Interviewer: What is the target, and where does the binder sit?

Designer: It is a TetR/AcrR family transcriptional regulator. The site is a mostly helical, largely hydrophobic surface with charged residues along its edges.

Interviewer: The target sequence is: MKSSSRLSSLVKPEKTDLRREAGQRTRDDLLAAALELLAQRGQEGVTLREITQNAGANVAAVSYHFGSLKALCEVAIEHALERYLDAQIRELDALPGSATLSELAEAFARPMLTALTAGGRDLAVIRTVARVGIDPPEGWERLAGKFEQARRQAVRVLAANLPEADEPELVFRVRCAAGMLNWLALAPIGAELAAEPAEQVERMLIPVVAGALQGVR

The starting design, a 69-residue minibinder, is: GKTPEEIIEEFFKNPSGNAAETFAKFDKKDEELKAKGMPKEERFELLRLFLKRMDKLMDKEPEFFFPSS

This is the structural model for those sequences.
């Protein structure tokens, strides 16, 4: 009864494959262009004309792939948040329970600092994340769980380093460290710092992040 | 000229009402110093000192960064 699908898998319709690949490339180009403009200006400053010009696509492609400018921007923001938070959670999850404050600060900050010095699309991702962290748009509650997961993992390690701090203080310190990194991703001097060697940037900033996490004791 | 330490001490004599305003003041100050020719390395030291002082302010006034209203 379930036998005929094996024969159809032996025939690859090459035209269908190339059309699907071209459509996927156009969708990815639209997302990349939207992300770049969102990073520079926030959602209120993004227009269809600039997105399609930068992506080398037409307005019909936006309607076809996303339905609207608003939907395109929401998907781009969602992808940026997922990419950044998944990386941050992965770094934090890899920390042992015996991790030091410096090791926590490095893991917490590394996705942001690496993207800052890498430039390009990676920079656009962390700048978009920073804007959401400072001024979240309506309807982003569905990703609140990932924000909470990343924060919870950072608090787990921080609590082991600051046994006298209660949970509200630990949460507050993690939010402050995140806030400083978010501001740096958007600040004009942050762009100048990004042009420096990555090791130099990390050497300067990881102790600052560690200090924010520790607080004045 | 003034050292980065002296500039930061003076900057924080009259703190703004919240973190967003204080960060904006720093951006403006840095732009001014850059226009006057302060070397990049000195401005990076200023940035480092600024962030450390923001740490201390957060410890004393948590609502400064995250107002609940």

What kind of evidence do we have?

Designer: Every structure and binding change comes from a computed prediction of the complex, not from measurement.

Interviewer: The first trial is Phe23Glu/Met58Glu. Phe23, in the binder's second helix, rests on target Trp183, and Met58, in its third, on target Cys176 and Met180. What happens?

Designer: Predicted affinity is far lower, and the binder can no longer be placed reliably. Burying carboxylates against nonpolar side chains is probably too costly, though the two edits cannot be judged separately. The starting design remains our reference, the best so far.

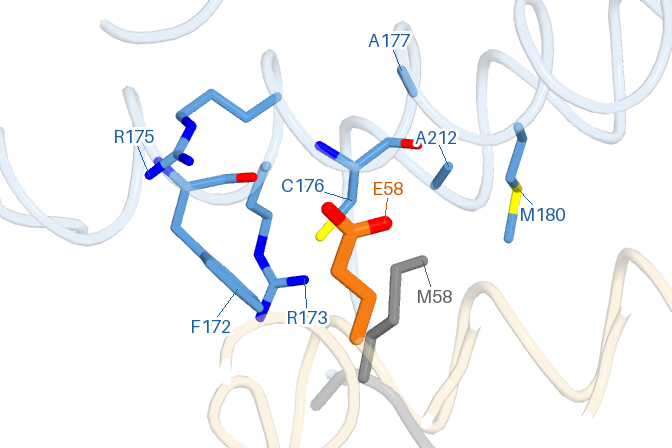
Met58Glu is overlaid on the earlier pose near target Cys176 and Met180, with the old side chain gray, the new one orange and target residues blue. Only one of the repeated predictions is pictured each time, with dashes for its possible hydrogen bonds; only those that persist from model to model count as bonds in the text.

Interviewer: Next is Arg48Ile/Ser68Leu. Arg48, in the third helix, touches target Met204, while Ser68, in the tail, has no steady partner.

Designer: Predicted binding is improved, and this becomes the reference. Ile48 meets target Met204 and Val208, while Leu68 reaches target Val132, Gly133, Pro136, Trp140 and Phe147. Binder Leu51 gains target Met180, though binder Leu47 and Phe66 lose some packing. Either new hydrophobic side chain could be responsible.

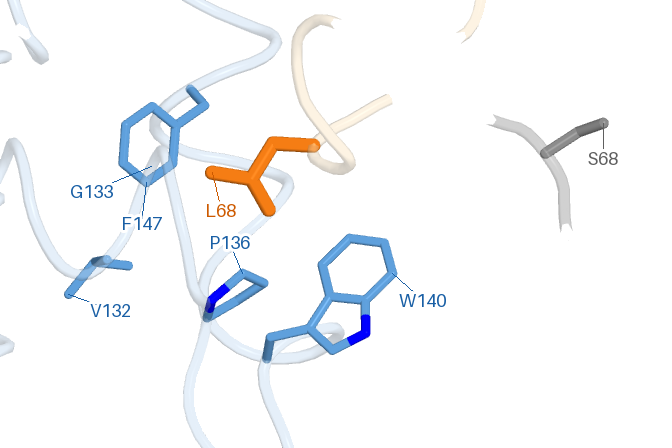
Ser68Leu is shown near target Val132, Pro136, Trp140 and Phe147, with the old binder overlaid on the new pose.

Interviewer: What about Phe65His? This tail phenylalanine only grazes target Arg175.

Designer: Predicted binding is essentially unchanged, so the reference stays. His65 brushes target Phe172 and Arg175. Neither ring is closely engaged here, which may be why the exchange matters little.

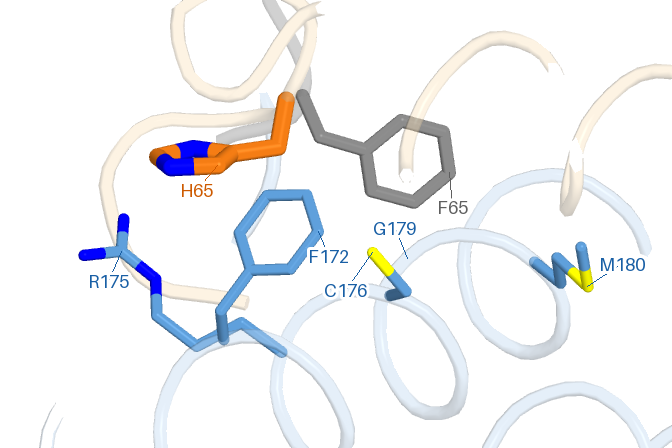
Phe65His is shown with target Phe172, Arg175 and Cys176.

Interviewer: Then comes Asp27Val/Phe44Ser. Asp27, in the second helix, skims target Trp183, Ala187 and Pro188. Phe44, in the third, sits among target Ile189, Glu192, Leu193, Glu196 and Met204.

Designer: That gives a large predicted loss, with no dependable binding arrangement. I suspect serine is too small and polar to fill the ring's place, but the valine may contribute too.

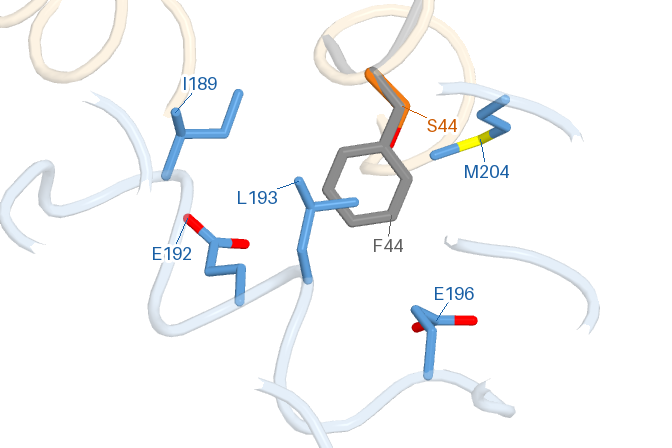
Phe44Ser is overlaid on the earlier pose among target Ile189, Leu193 and Met204.

Interviewer: How does Pro67Gly/Leu68Ser fare? In the tail, Pro67 lies against target Ile134 and Pro136, and Leu68 against the patch around target Trp140.

Designer: Predicted affinity is about the same, and the reference stands. Neither new residue holds a contact, and binder Phe66 loses its backbone hydrogen bond to target Arg175 and its packing against Gly179. Those tail contacts seem dispensable, which points to Arg48Ile as the likelier source of the earlier gain.

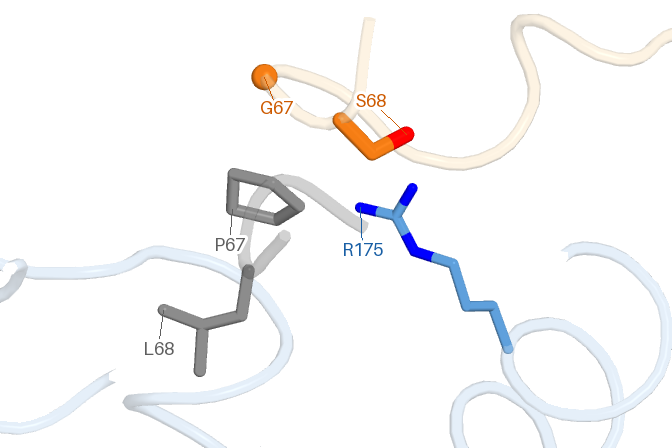
Pro67Gly/Leu68Ser is shown with target Arg175, the old binder overlaid on the new pose.

Interviewer: Consider Phe23Met/Phe44Arg. Phe23 leans on target Trp183, and Phe44 on the surface around target Ile189, Leu193 and Met204.

Designer: The pair is predicted to destabilize the complex greatly, leaving the binder's position uncertain. Arginine might seem suited to target Glu192 and Glu196, but the spot probably needs nonpolar bulk. Both trials that replace Phe44 fit that reading, although each carries a second edit.

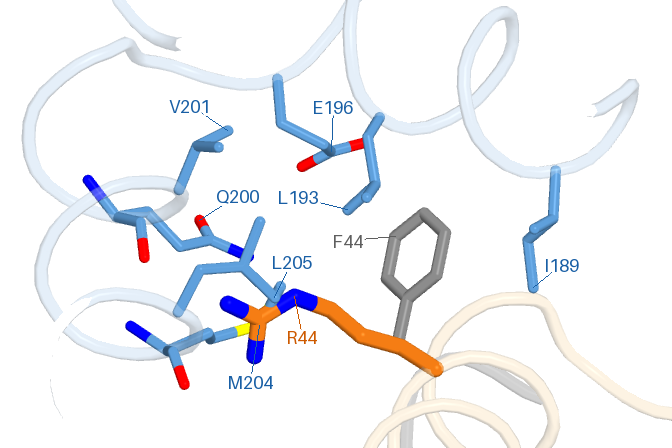
Phe44Arg is overlaid on the earlier pose near target Ile189, Leu193, Glu196 and Met204.

Interviewer: And Phe26Gln/Phe50Met? These rings, from the second and third helices, both contact target Trp183.

Designer: Predicted binding is sharply reduced. Both replacements still touch Trp183, so the contacts alone don't explain it. Flexible chains, one of them polar, may enclose the broad indole less well than aromatic rings do.

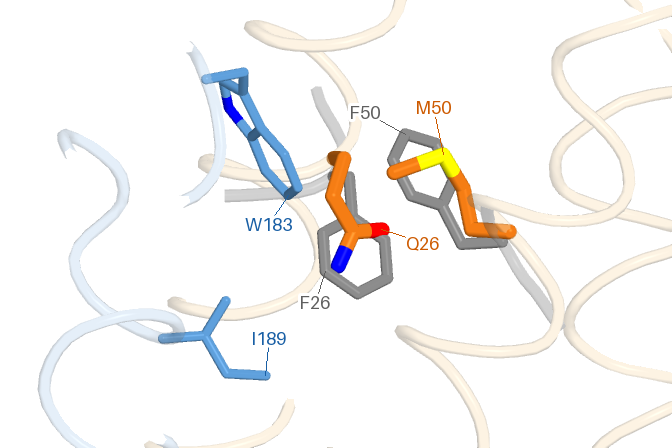
Phe26Gln/Phe50Met is shown beside target Trp183 and Ile189.

Interviewer: Next is Asp30Ala/Leu68Ser. Asp30, in the second helix, touches target Ile189 and lies near the like charge of target Glu192. Leu68 covers the patch around target Trp140.

Designer: There is no clear predicted change, so neither edit is kept. Neither new residue has a steady partner, binder Phe66 shifts its contacts to target Phe172, and binder Glu31 now sits near target Glu192. Any relief from removing the aspartate's charge may be offset by lost packing.

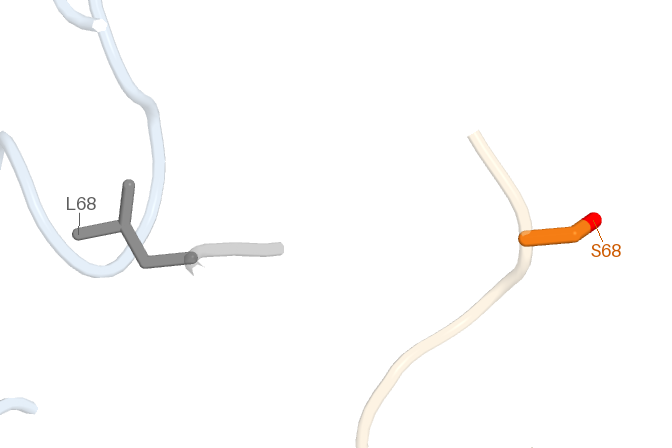
Leu68Ser is shown with the old binder overlaid on the new pose and no target residue close enough to draw.

Interviewer: What does Asp55Ala do alone? Asp55, in the third helix, presses against target Ala212.

Designer: It brings a predicted gain and joins the reference. Ala55 keeps that contact, and binder Lys52 gains target Val208, although binder Phe66 loses its hydrogen bond to target Arg175. Alanine probably avoids the cost of stripping water from a charge, and it also favors a helix.

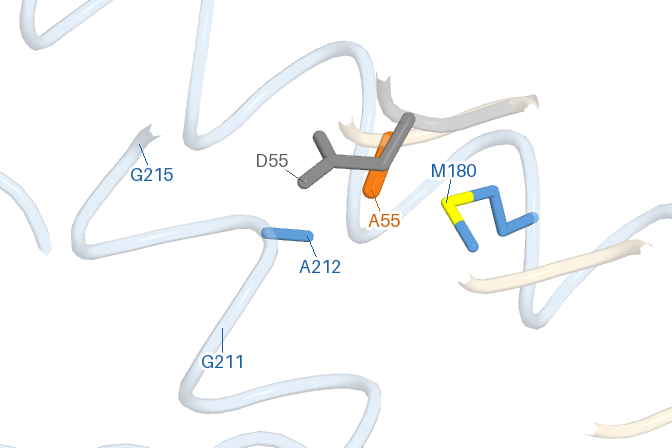
Asp55Ala is shown with target Met180, Gly211, Ala212 and Gly215.

Interviewer: Its neighbor Lys56 only just reaches target Val216. What follows from Lys56Leu?

Designer: Predicted affinity holds level, and the lysine stays. Leu56 does settle against Val216, but that added contact apparently offers little.

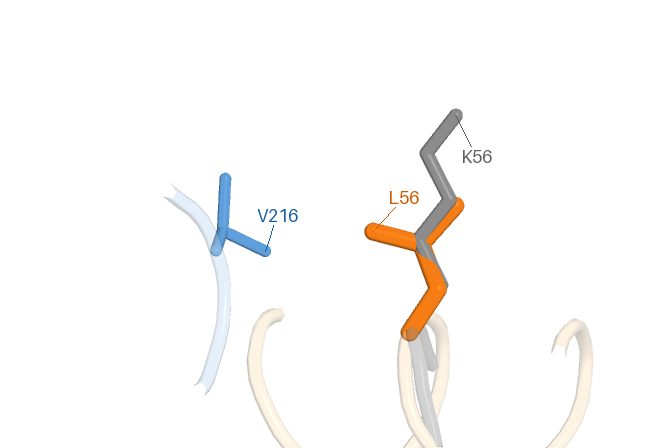
Lys56Leu is shown beside target Val216.

Interviewer: Take Lys34Asn/Phe66Met. Lys34, in the second helix, forms a salt bridge with target Glu192, and Phe66, in the tail, now only grazes target Arg175.

Designer: Predicted binding is about the same, leaving the reference in place. Asn34 has just a glancing contact with Glu192, as Met66 does with target Phe172. The bridge seems expendable, perhaps because binder Arg43 can also pair with Glu192.

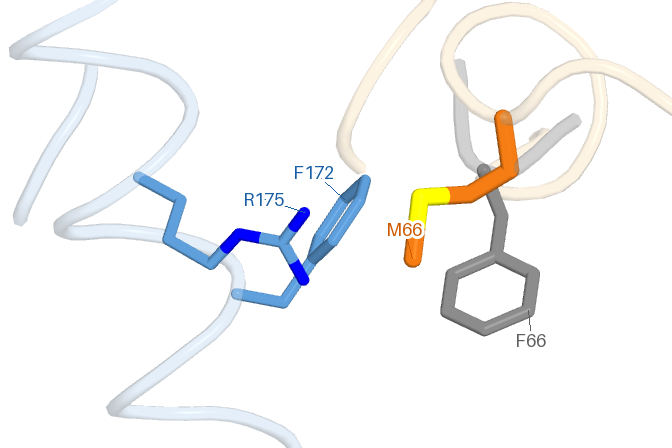
Phe66Met is shown with target Phe172 and Arg175.

Interviewer: How about Asp30Ile/Met58Phe? Asp30 still sits on target Ile189 near Glu192, and Met58 on target Cys176 and Met180.

Designer: Predicted affinity is higher, and both edits enter the reference. Ile30 keeps the Ile189 contact without the charge, though binder Glu31 comes near target Glu192. Phe58 meets the same partners as the methionine. Isoleucine may preserve packing that alanine gives up, and the rigid ring may fill its space better, but neither edit is isolated.

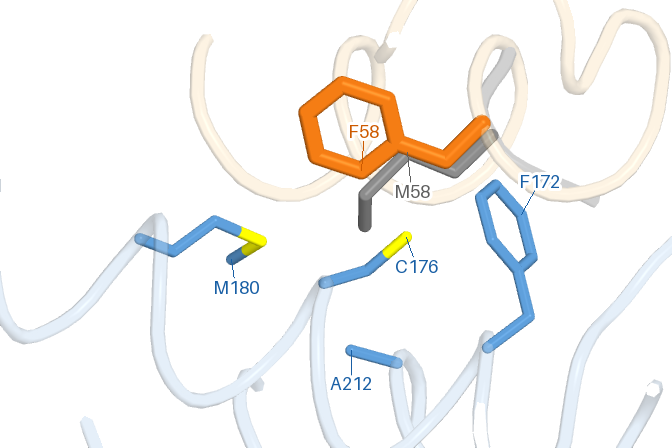
Met58Phe is shown among target Phe172, Cys176, Met180 and Ala212.

Interviewer: Then there is Lys52Ala, in the third helix, where the lysine lies against target Val208.

Designer: That is a predicted loss, so Lys52 stays. Ala52 hardly reaches Val208, binder Phe44 loses target Met204, and binder Phe65 loses target Arg175. Shortening the side chain this much may subtly change how the binder sits.

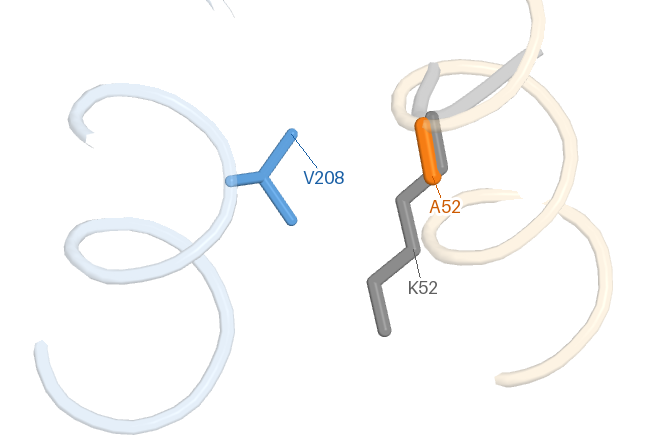
Lys52Ala is shown beside target Val208.

Interviewer: Lys52Asn/Asp59Asn changes that lysine too. Asp59, further along the helix, bridges to target Arg173, touches Gly215 and lies near the like charge of Glu169.

Designer: Predicted binding is effectively unchanged, and the reference holds. Asn59 keeps only Gly215, so losing an attraction and a repulsion may balance out. Asn52 makes as little contact with target Val208 as alanine does, so that contact alone cannot explain the alanine result.

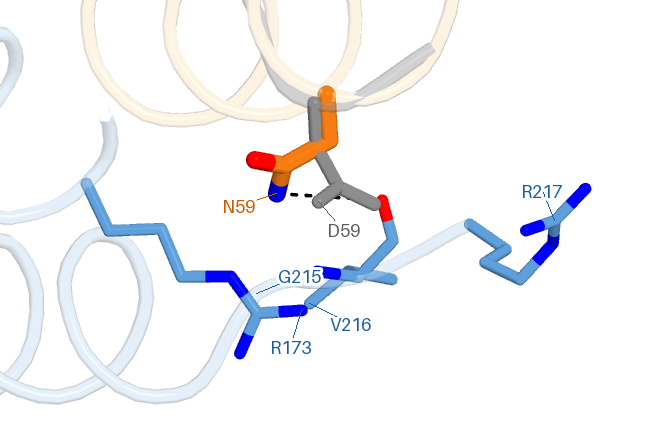
Asp59Asn is shown with target Arg173, Gly215 and Val216.

Interviewer: What of Phe65Ala/Pro67Gly? In this reference, Phe65 rests on target Phe172, Arg175 and Cys176, while Pro67 has no lasting contact.

Designer: Neither a gain nor a loss is predicted, and the edits are set aside. Ala65 retains Phe172, and Gly67 stays free. Tail contacts vary between designs, which suggests they contribute little.

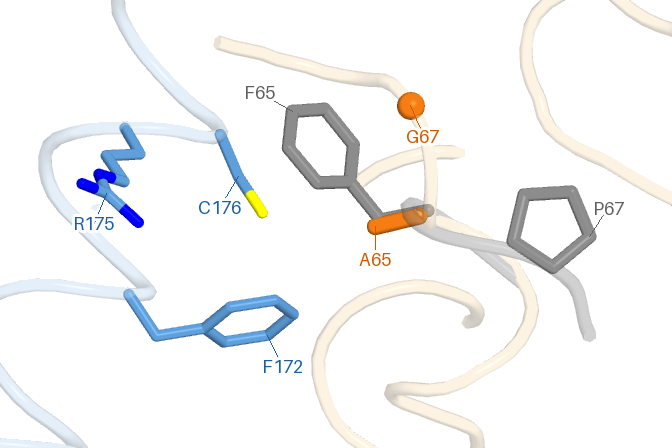
Phe65Ala/Pro67Gly is shown near target Phe172, Arg175 and Cys176.

Interviewer: And Lys52Asn/Glu63Lys? Lys52 contacts target Val208, and Glu63, in the tail, has no regular partner.

Designer: Predicted affinity stays about where it is, as does the reference. Asn52 again skims Val208, and Lys63 finds no partner. Asparagine thus appears tolerated in two pairings, and the contacts don't show why alanine differs.

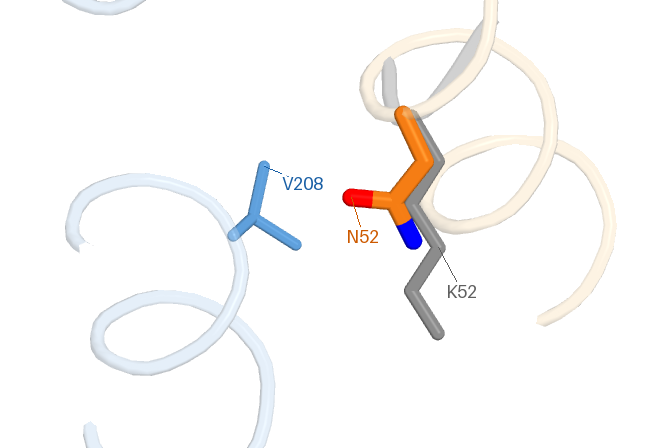
Lys52Asn is shown beside target Val208.

Interviewer: Next is Pro15Ile/Asp59Asn. Pro15, in a loop, makes no steady target contact, while Asp59 pairs with target Arg173, near Glu169 and Gly215.

Designer: The complex is predicted to be about as stable, so neither edit is adopted. Ile15 remains unengaged, Asn59 keeps Gly215, and binder Lys56 loses its contact with target Val216. Again, the Arg173 bridge looks optional.

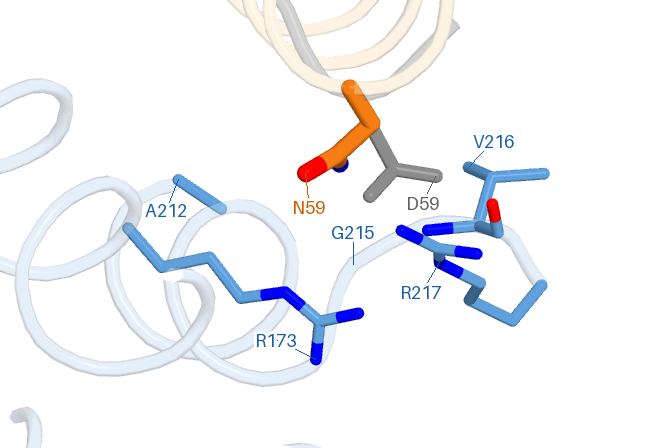
Asp59Asn is shown with target Arg173, Ala212, Gly215 and Val216.

Interviewer: Which design comes out best overall?

Designer: The one carrying Asp30Ile/Arg48Ile/Asp55Ala/Met58Phe/Ser68Leu. Its predicted affinity is far higher than the starting design's, and its interface is modelled with confidence.

Its sequence is: GKTPEEIIEEFFKNPSGNAAETFAKFDKKIEELKAKGMPKEERFELLILFLKRMAKLFDKEPEFFFPLS

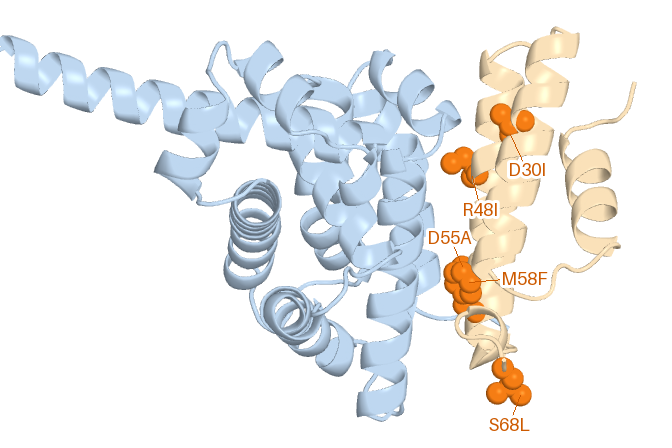
The whole final complex shows the target in pale blue and the binder in pale orange, with side chains that differ from the start as orange spheres.

Interviewer: So what does this target want from a binder?

Designer: The predictions favor a continuous hydrophobic face across two helices. Binder Phe23, Phe26 and Phe50, with Leu47 and Leu51, surround target Trp183, while binder Phe44 covers target Ile189, Leu193 and Met204. Around them, the favored binder has isoleucine at 30 against target Ile189, isoleucine at 48 against target Met204, Leu205 and Val208, a small alanine at 55 against target Met180 and Ala212, and phenylalanine at 58 against target Cys176 and Met180. Of these, only the alanine's benefit is shown alone.

The predictions argue against putting charged or polar side chains in place of that face's aromatic rings, and against alanine at binder position 52. They are largely indifferent to the tail edits tried, and to the salt bridges from binder Lys34 and Asp59, so the nonpolar packing deserves attention first.